Target, a RuvC-like resolvase from Caudoviricetes (possibly a single domain): MRWVSVDPGEEYVGFCAWEDDQVVECFATTPRESFDLLEEHQPRTLVVEEFRLYPDKAKSLSRTTLVTAQHVGALTYWAFLHHCPVYLQSASVKKPTAAYCRAHDLQLVPPGKGSHAQDAQVHGYHWLLRHQGKPAHQTDLFGQFPYTTGGGDLL

Starting minibinder, 94 residues: EAFYLNAPDRKASVQIDNKTVEVIGGLSLLYASDGDDKRAVVKVLDKVYPFKNVTNVKKKRRKDYVVFSFDAVLEDSKDPKDIHHVRIKRENPQ

Modelled complex:
Amino acid sequence: MRWVSVDPGEEYVGFCAWEDDQVVECFATTPRESFDLLEEHQPRTLVVEEFRLYPDKAKSLSRTTLVTAQHVGALTYWAFLHHCPVYLQSASVKKPTAAYCRAHDLQLVPPGKGSHAQDAQVHGYHWLLRHQGKPAHQTDLFGQFPYTTGGGDLL
Amino acid sequence: EAFYLNAPDRKASVQIDNKTVEVIGGLSLLYASDGDDKRAVVKVLDKVYPFKNVTNVKKKRRKDYVVFSFDAVLEDSKDPKDIHHVRIKRENPQ
Repeated sequence: MRWVSVDPGEEYVGFCAWEDDQVVECFATTPRESFDLLEEHQPRTLVVEEFRLYPDKAKSLSRTTLVTAQHVGALTYWAFLHHCPVYLQSASVKKPTAAYCRAHDLQLVPPGKGSHAQDAQVHGYHWLLRHQGKPAHQTDLFGQFPYTTGGGDLL
Repeated sequence: EAFYLNAPDRKASVQIDNKTVEVIGGLSLLYASDGDDKRAVVKVLDKVYPFKNVTNVKKKRRKDYVVFSFDAVLEDSKDPKDIHHVRIKRENPQ
């Protein structure tokens, strides 16, 4: 089953595409490109970080915060048009889920500039843990020390 | 910046210089950039190729496939001029 988890935003959007419990792609992109990627991937499920306005933040509301809320709305509308169920997840799930990933060798992409790609992947792992049980151990090139190819032909 | 690409149960190929390996599954790429420190790790079946000094990064998306290419030096190389060209192609499902 193909699905996508998204960390929405104004300039940087975390985009993580999945097939069952395997990451297929994970990177930071732009809001416009996120829709091109949704069209390319045709996900059956969309997982998005919930936009939430807390009372003490309302006094310092910025244009960037409103644009992020608009991006979430646009993602939800895209999903409605494409008959794609949406799951909204609180930002508060990220820290415990990332800790779970570290404890269980579920490797995350590096944070880079900001943590948008990693945050999208973390939201995906939270969704898996909540809806499909524990993900399988992911053996990947993030693990052990880099393998040495030795001499001779590389391939 | 980070870019992860995997090919679970999909046709993919990796080309390093003038050699190409085609696989179904068993290919993954991690590209990571932290300022001037640009690195990539390519896994093909049971082999892992860690690269440093990554340059000339190109990403191409088409309906049927994704291509990621770059130039880099092997992590354990002592010759910064021993530059390899790497091209990864993964087919999309459909």

The site centred on the target strand from Gln22 to Ala28, which paired with the binder's first strand. Flanking it were an acidic target helix bearing Glu40 and loops presenting Pro110, Phe142, Leu154 and Leu155. All structures and binding changes here were computed, not observed. Each mutant was made from the parent, the best binder up to that point.

## Mutant 1

Lysine 47, a strand residue with no stable target contact, was changed to phenylalanine. Predicted affinity was severely compromised. No reliable pose emerged, and the contacts did not explain why.

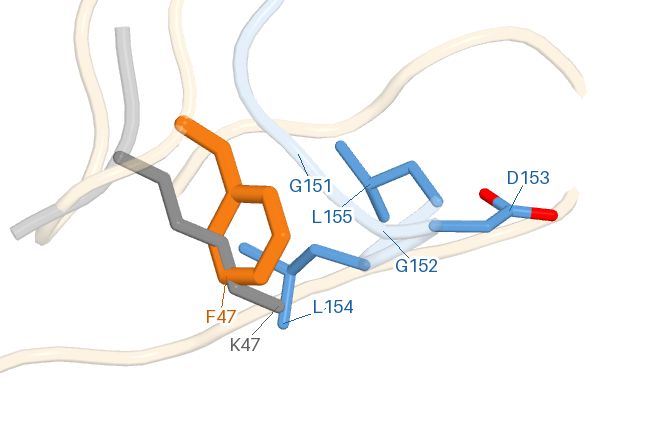
Lysine 47 to phenylalanine near target Asp153 to Leu155, with the old side chain gray, the new one orange and target residues blue. Only one of the repeated predictions is pictured each time, with dashes for its possible hydrogen bonds; a bond that most other predictions lack is treated as absent in the text.

## Mutant 2

Proline 50, a strand residue resting on target Pro146, became glutamate. The mutant was predicted to outperform the parent and replaced it. Glu50 packed against and hydrogen-bonded to target Tyr147, although binder Arg90 lost a hydrogen bond. Glutamate probably helped by offering a polar partner that proline could not.

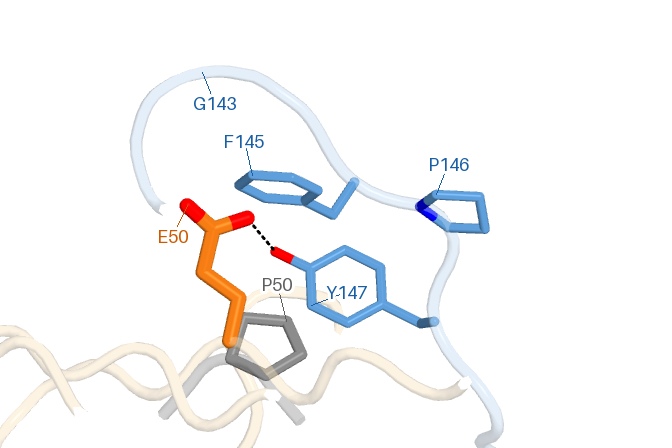
Proline 50 to glutamate, with target Pro146 and Tyr147.

## Mutant 3

Proline 93, in the terminal loop grazing target Arg2 and Glu19, became glutamate. The model expected greatly diminished binding. Glu93 formed a salt bridge with Arg2, but binder Arg10 now lay near that same positive charge, and binder Leu5 and Arg90 stopped packing on target Glu25. These costs may have outweighed the bridge.

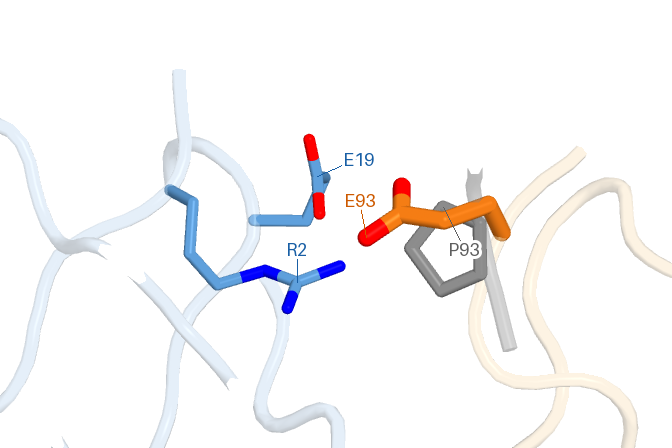
Proline 93 to glutamate, with target Arg2 and Glu19.

## Mutant 4

Leucine 30 to glycine, glutamate 50 to valine and proline 93 to lysine were combined. Leu30 had packed on target Pro110 and Phe142, Glu50 had engaged Tyr147, and Pro93 had skimmed Arg2 and Glu19. Modelled binding was badly impaired, with no trustworthy pose. Stripping away the leucine's hydrophobic packing was one plausible, unisolated cause.

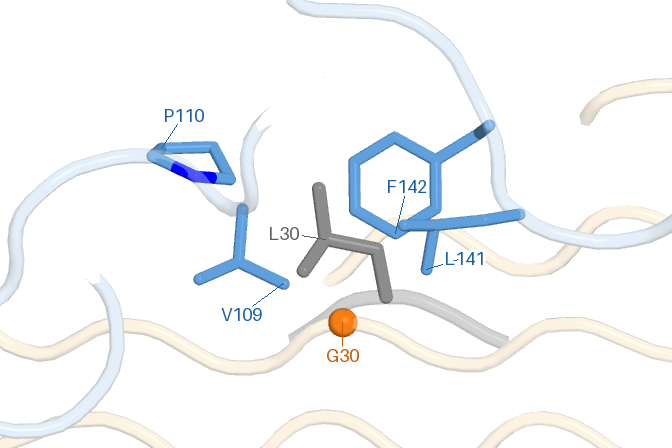
Leucine 30 to glycine, with target Pro110 and Phe142.

## Mutant 5

Arginine 61, which formed salt bridges with target Glu25 and Glu40 and lay against Leu37, became methionine. Predicted binding was far lower, and no dependable pose remained. Methionine offered length but no charge, suggesting that this acidic patch needed a cation.

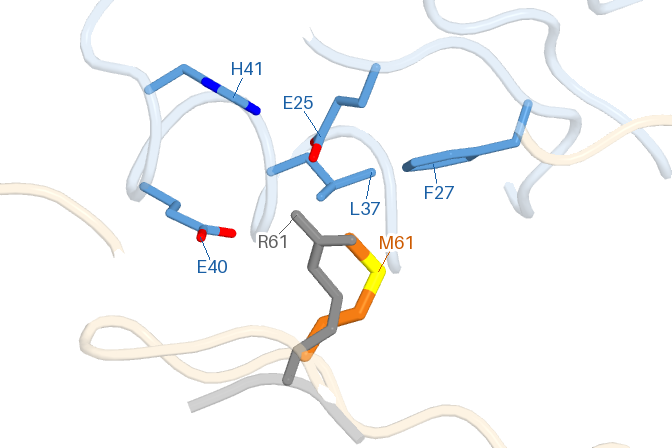
Arginine 61 to methionine, with target Glu25, Leu37 and Glu40.

## Mutant 6

The mutations were lysine 19 to arginine, arginine 61 to tyrosine and aspartate 76 to threonine. Lys19 had engaged target Asp153 and Leu155, Arg61 the acidic patch, and Asp76 Tyr147 and Thr149. Incorporating them was predicted to reduce affinity sharply. The pose was uncertain, and losing Arg61's charge may again have sufficed.

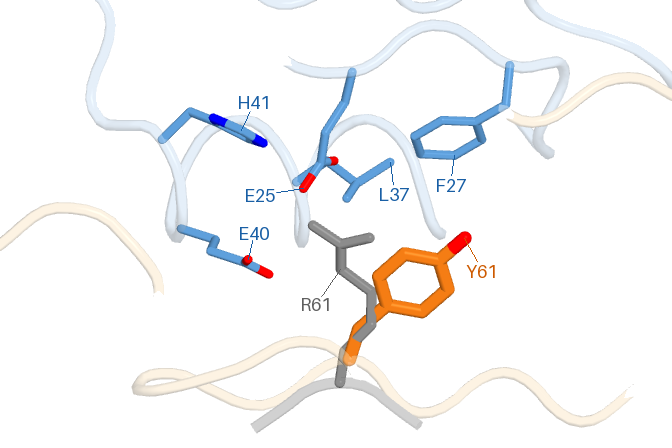
Arginine 61 to tyrosine, overlaid on the parent's pose, with target Glu25 and Glu40.

## Mutant 7

Alanine 2 to leucine accompanied serine 28 to proline. Ala2 had brushed the target's central strand, Val109 and Pro110, while Ser28 had no consistent partner. Computed affinity was heavily compromised, without a credible pose. Proline may have disrupted its strand, or leucine crowded the interface.

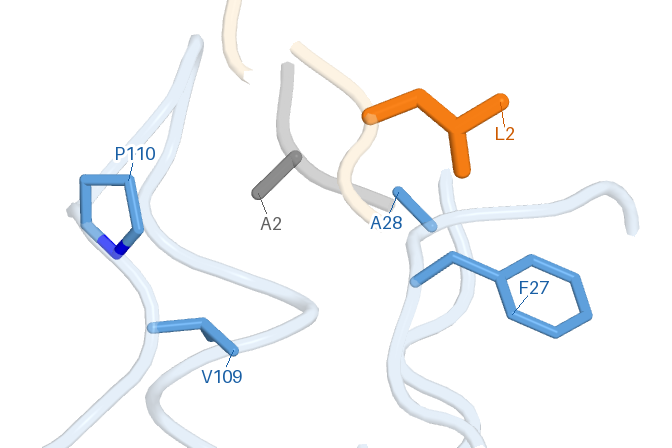
Alanine 2 to leucine, overlaid on the parent's pose, with target Phe27, Val109 and Pro110.

## Mutant 8

Serine 28 to methionine, lysine 43 to histidine and arginine 61 to glutamate came together. Ser28 had been unengaged, Lys43 had paired with target Asp140, and Arg61 with Glu25 and Glu40. The mutant performed far worse than the parent in the model. It docked differently, with Met28 on target Leu129 and Arg130, His43 hydrogen-bonded to His126 and Arg130, and Glu61 unpartnered. Losing both cations probably undermined the original pose.

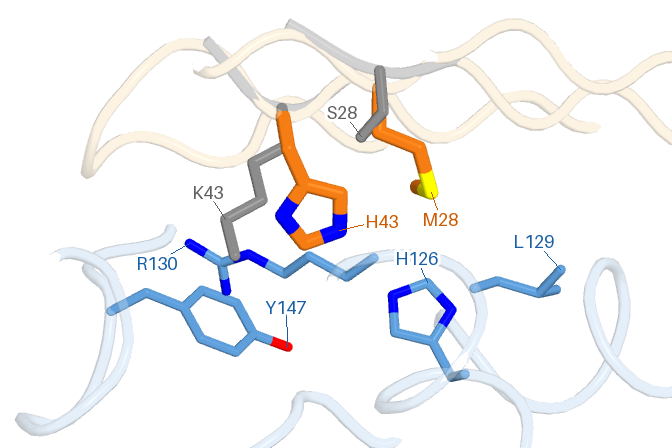
Lysine 43 to histidine and serine 28 to methionine, with the parent overlaid on the mutant's pose near target His126, Leu129 and Arg130.

## Mutant 9

Lysine 43, the strand residue paired with target Asp140, was changed to histidine alone. The model expected much weaker binding and found no convincing pose. Shorter and mostly neutral, histidine presumably could not sustain the salt bridge.

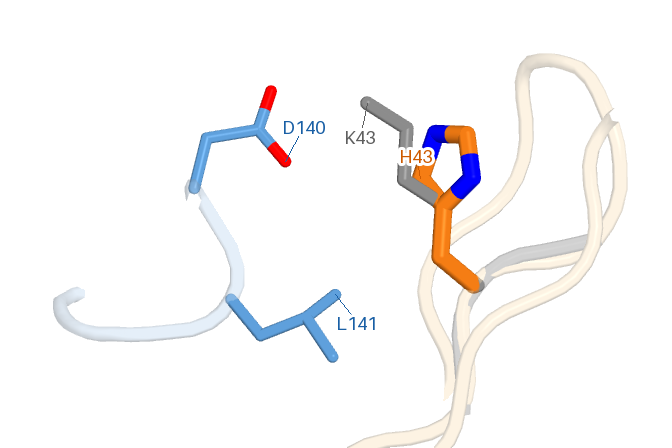
Lysine 43 to histidine, overlaid on the parent's pose, with target Asp140 and Leu141.

## Mutant 10

The mutations were asparagine 18 to aspartate, valine 21 to isoleucine and lysine 59 to arginine. Of these residues, only Val21 had steadily touched the target, at Leu155. Predicted binding improved, making this the parent. Ile21 kept that contact, Asp18 and Arg59 stayed unengaged, and binder Ala32 gained packing on target Pro110. Isoleucine may have fitted Leu155 more snugly, though its contribution was not isolated.

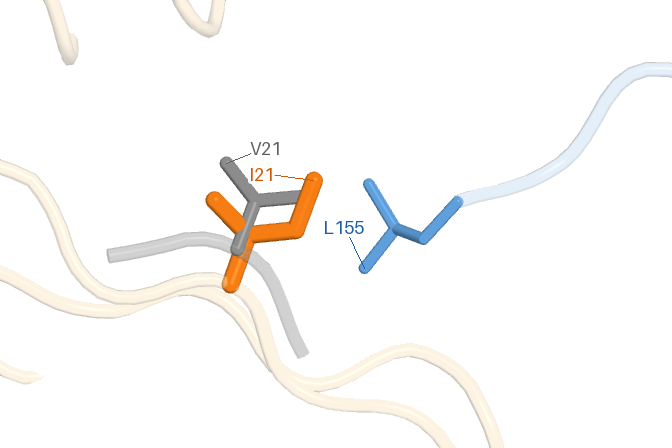
Valine 21 to isoleucine, with target Leu155.

## Mutant 11

Arginine 10 to tyrosine joined aspartate 76 to glutamine, both in loops. Arg10 had formed a salt bridge with target Glu19, while Asp76 grazed Thr149. Computed binding was much lower. Tyr10 hydrogen-bonded to target Arg2 and packed on Val24, and Gln76 found no partner. Binder Leu5, Pro8 and Arg90 lost packing on the target strand, which, along with the missing bridge, may explain the drop.

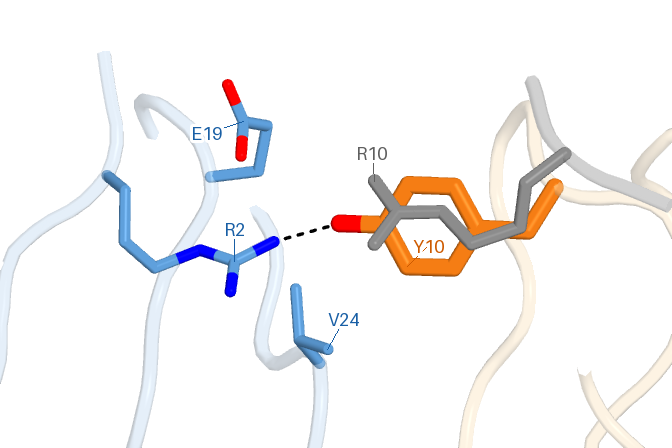
Arginine 10 to tyrosine, with target Arg2, Glu19 and Val24.

## Mutant 12

Lysine 43 to histidine was combined with proline 93 to glutamate and glutamine 94 to glutamate. Lys43 had paired with target Asp140, while the other two lightly touched Arg2, and Pro93 also Glu19. The combination was expected to cut affinity steeply. No reliable pose emerged, consistent with the separate results for His43 and Glu93.

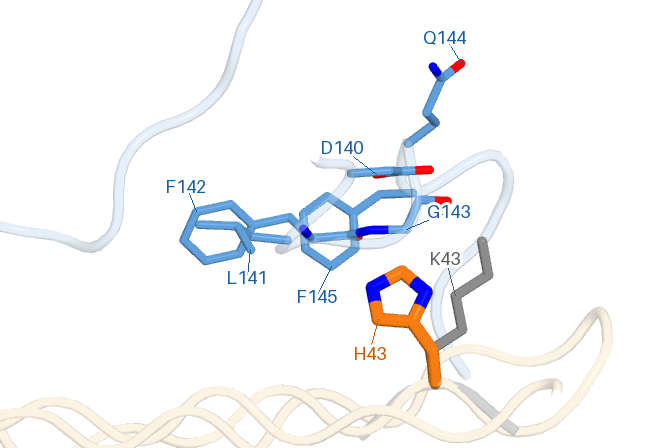
Lysine 43 to histidine, overlaid on the parent's pose, with target Asp140 to Phe145.

## Mutant 13

Phenylalanine 3 to tyrosine accompanied proline 93 to lysine. Phe3 had packed on target Phe27, and Pro93 had skimmed Arg2 and Glu19. Predicted affinity improved, and this became the parent. Tyr3 kept the aromatic packing and hydrogen-bonded to target Glu25, while Lys93 formed a salt bridge with Glu19. Either or both may have offset binder Arg90's lost bridge to Glu25 and Val41's lost packing on target Phe142.

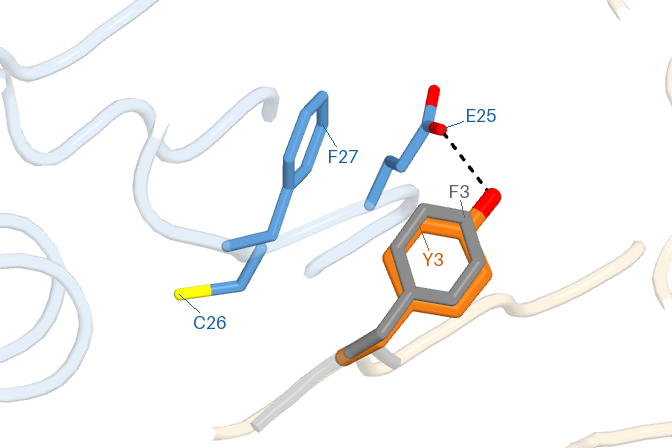
Phenylalanine 3 to tyrosine, with target Glu25 and Phe27.

## Mutant 14

Lysine 47 and aspartate 76 both became asparagine. Lys47 had no lasting contact, and Asp76 just reached target Thr148. The mutant was predicted to perform on par with the parent, which was retained. Asn47 grazed target Thr149 and Asn76 grazed Gly151 and Gly152, contacts probably too marginal to matter.

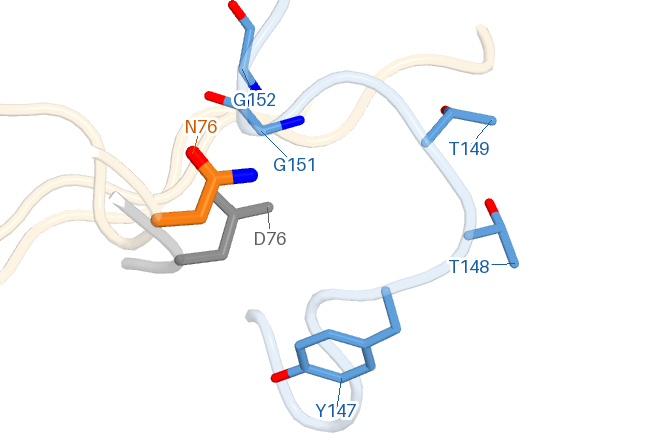
Aspartate 76 to asparagine, with target Thr148, Gly151 and Gly152.

## Mutant 15

Glutamate 1 to isoleucine joined lysine 47 to arginine. Glu1 had brushed target Gly112 and Lys113, while Lys47 was unengaged. The model expected sharply diminished binding and gave no dependable pose. Such sparse contacts offered no explanation.

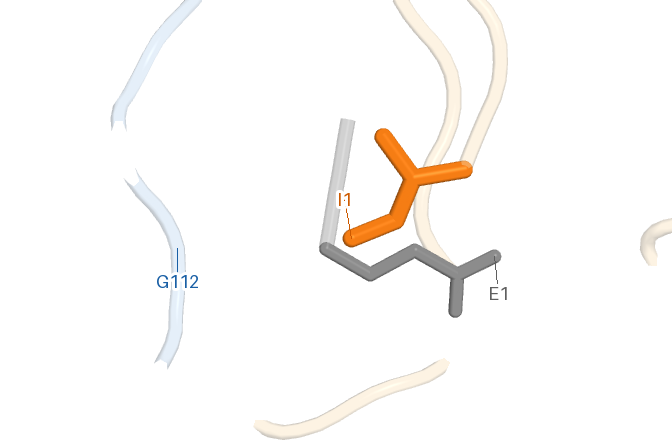
Glutamate 1 to isoleucine, overlaid on the parent's pose, with target Gly112.

## Mutant 16

Leucine 30 to lysine came with valine 41 to glycine. These strand residues had packed on the target, Leu30 on Pro110 and Phe142, and Val41 on Phe145. Predicted binding was strongly impaired. Lys30 lay on Pro110 and Phe145, Gly41 scarcely reached Phe145, and binder Tyr4 traded target Val23 for Leu108 to Pro110. Added charge and lost bulk probably suited this nonpolar patch poorly.

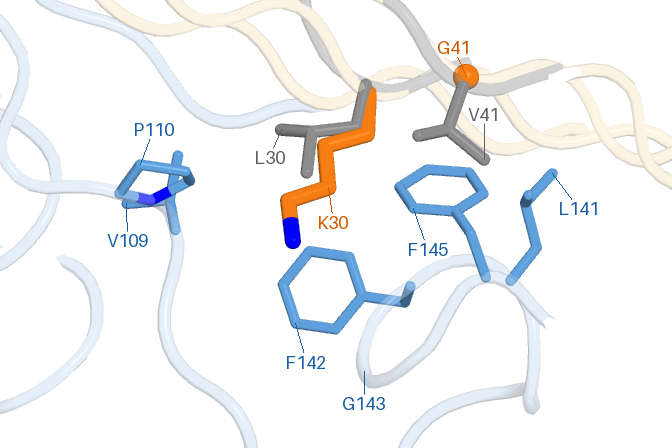
Leucine 30 to lysine and valine 41 to glycine, with target Pro110, Phe142 and Phe145.

## Mutant 17

Valine 66 to leucine accompanied leucine 74 to lysine, in the same strand. Val66 had grazed target Glu40, and Leu74 had packed on Leu154. Modelled binding was far lower. The pose shifted, Leu66 only brushed target Glu25, and Lys74 made no stable contact. Binder Asn6 lost its hydrogen bond to target Val23, and Arg10 its bridge to Glu19. Placing a charge beside Leu154 may have triggered the shift.

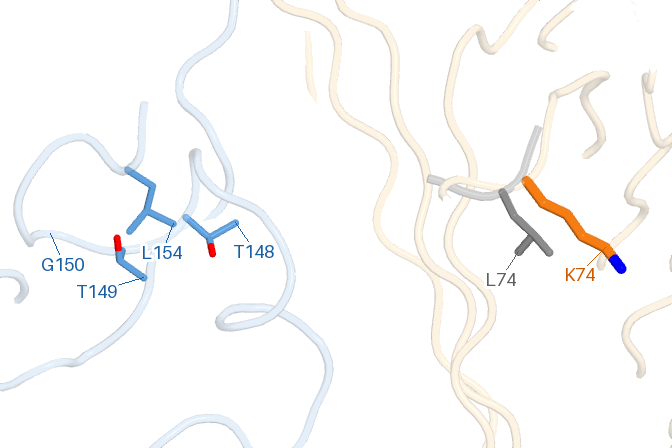
Leucine 74 to lysine, with target Leu154.

## Mutant 18

Asparagine 6 became aspartate. Asn6 had hydrogen-bonded to the backbone of target Val23, and both packed on and paired backbones with Val24. The mutation was predicted to reduce affinity greatly. Asp6 kept the Val24 contacts but lost the Val23 bond, probably because a carboxylate cannot donate a hydrogen bond. Binder Arg10 also lay close to the like-charged target Arg2.

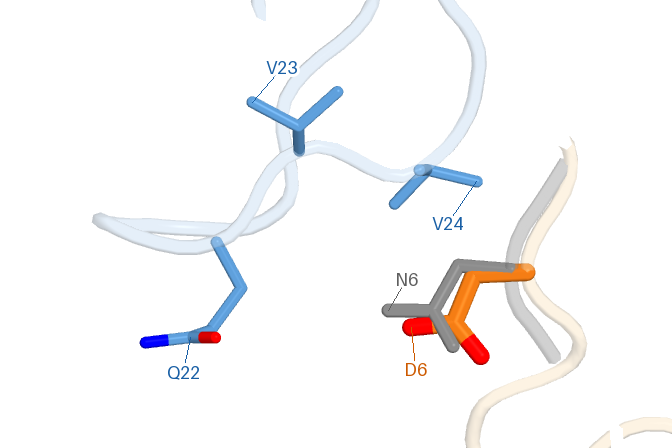
Asparagine 6 to aspartate, with target Val23 and Val24.

## The final design

Mutant 13 was the best overall, with a confidently modelled interface and far better predicted binding than the start. It carried Tyr3, Asp18, Ile21, Glu50, Arg59 and Lys93, although Glu50's contact with target Tyr147 was no longer evident.

Final sequence: EAYYLNAPDRKASVQIDDKTIEVIGGLSLLYASDGDDKRAVVKVLDKVYEFKNVTNVKRKRRKDYVVFSFDAVLEDSKDPKDIHHVRIKRENKQ

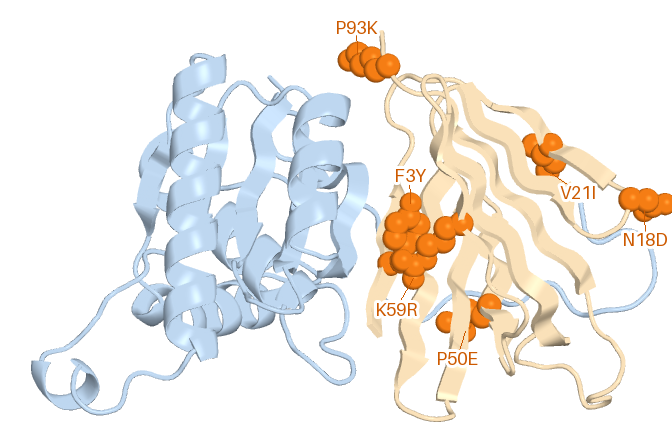
The final complex, with the target pale blue, the binder pale orange and side chains differing from the start as orange spheres.

The predictions favored a first strand paired with target Val24 and Cys26 through binder Asn6 and Tyr4, with a side-chain donor at position 6 and an aromatic ring at 3 against target Phe27. They favored cations facing the target's acids, clearly so for binder Arg61 at Glu25 and Glu40 and Lys43 at Asp140. Binder Arg10 and Lys93 at Glu19, and Lys19 at Asp153, fitted that pattern but were never tested singly.

The favored designs also kept hydrophobic binder side chains at 30 and 41 against target Pro110, Phe142 and Phe145, and at 16, 21, 49 and 74 around target Leu154 and Leu155. Glutamate was preferred to proline at binder position 50. The predictions argued against removing the cation at 43 or 61, placing an acid at 6 or 93, or putting phenylalanine at 47. From combined mutations only, they also discouraged glycine or lysine in the hydrophobic contacts.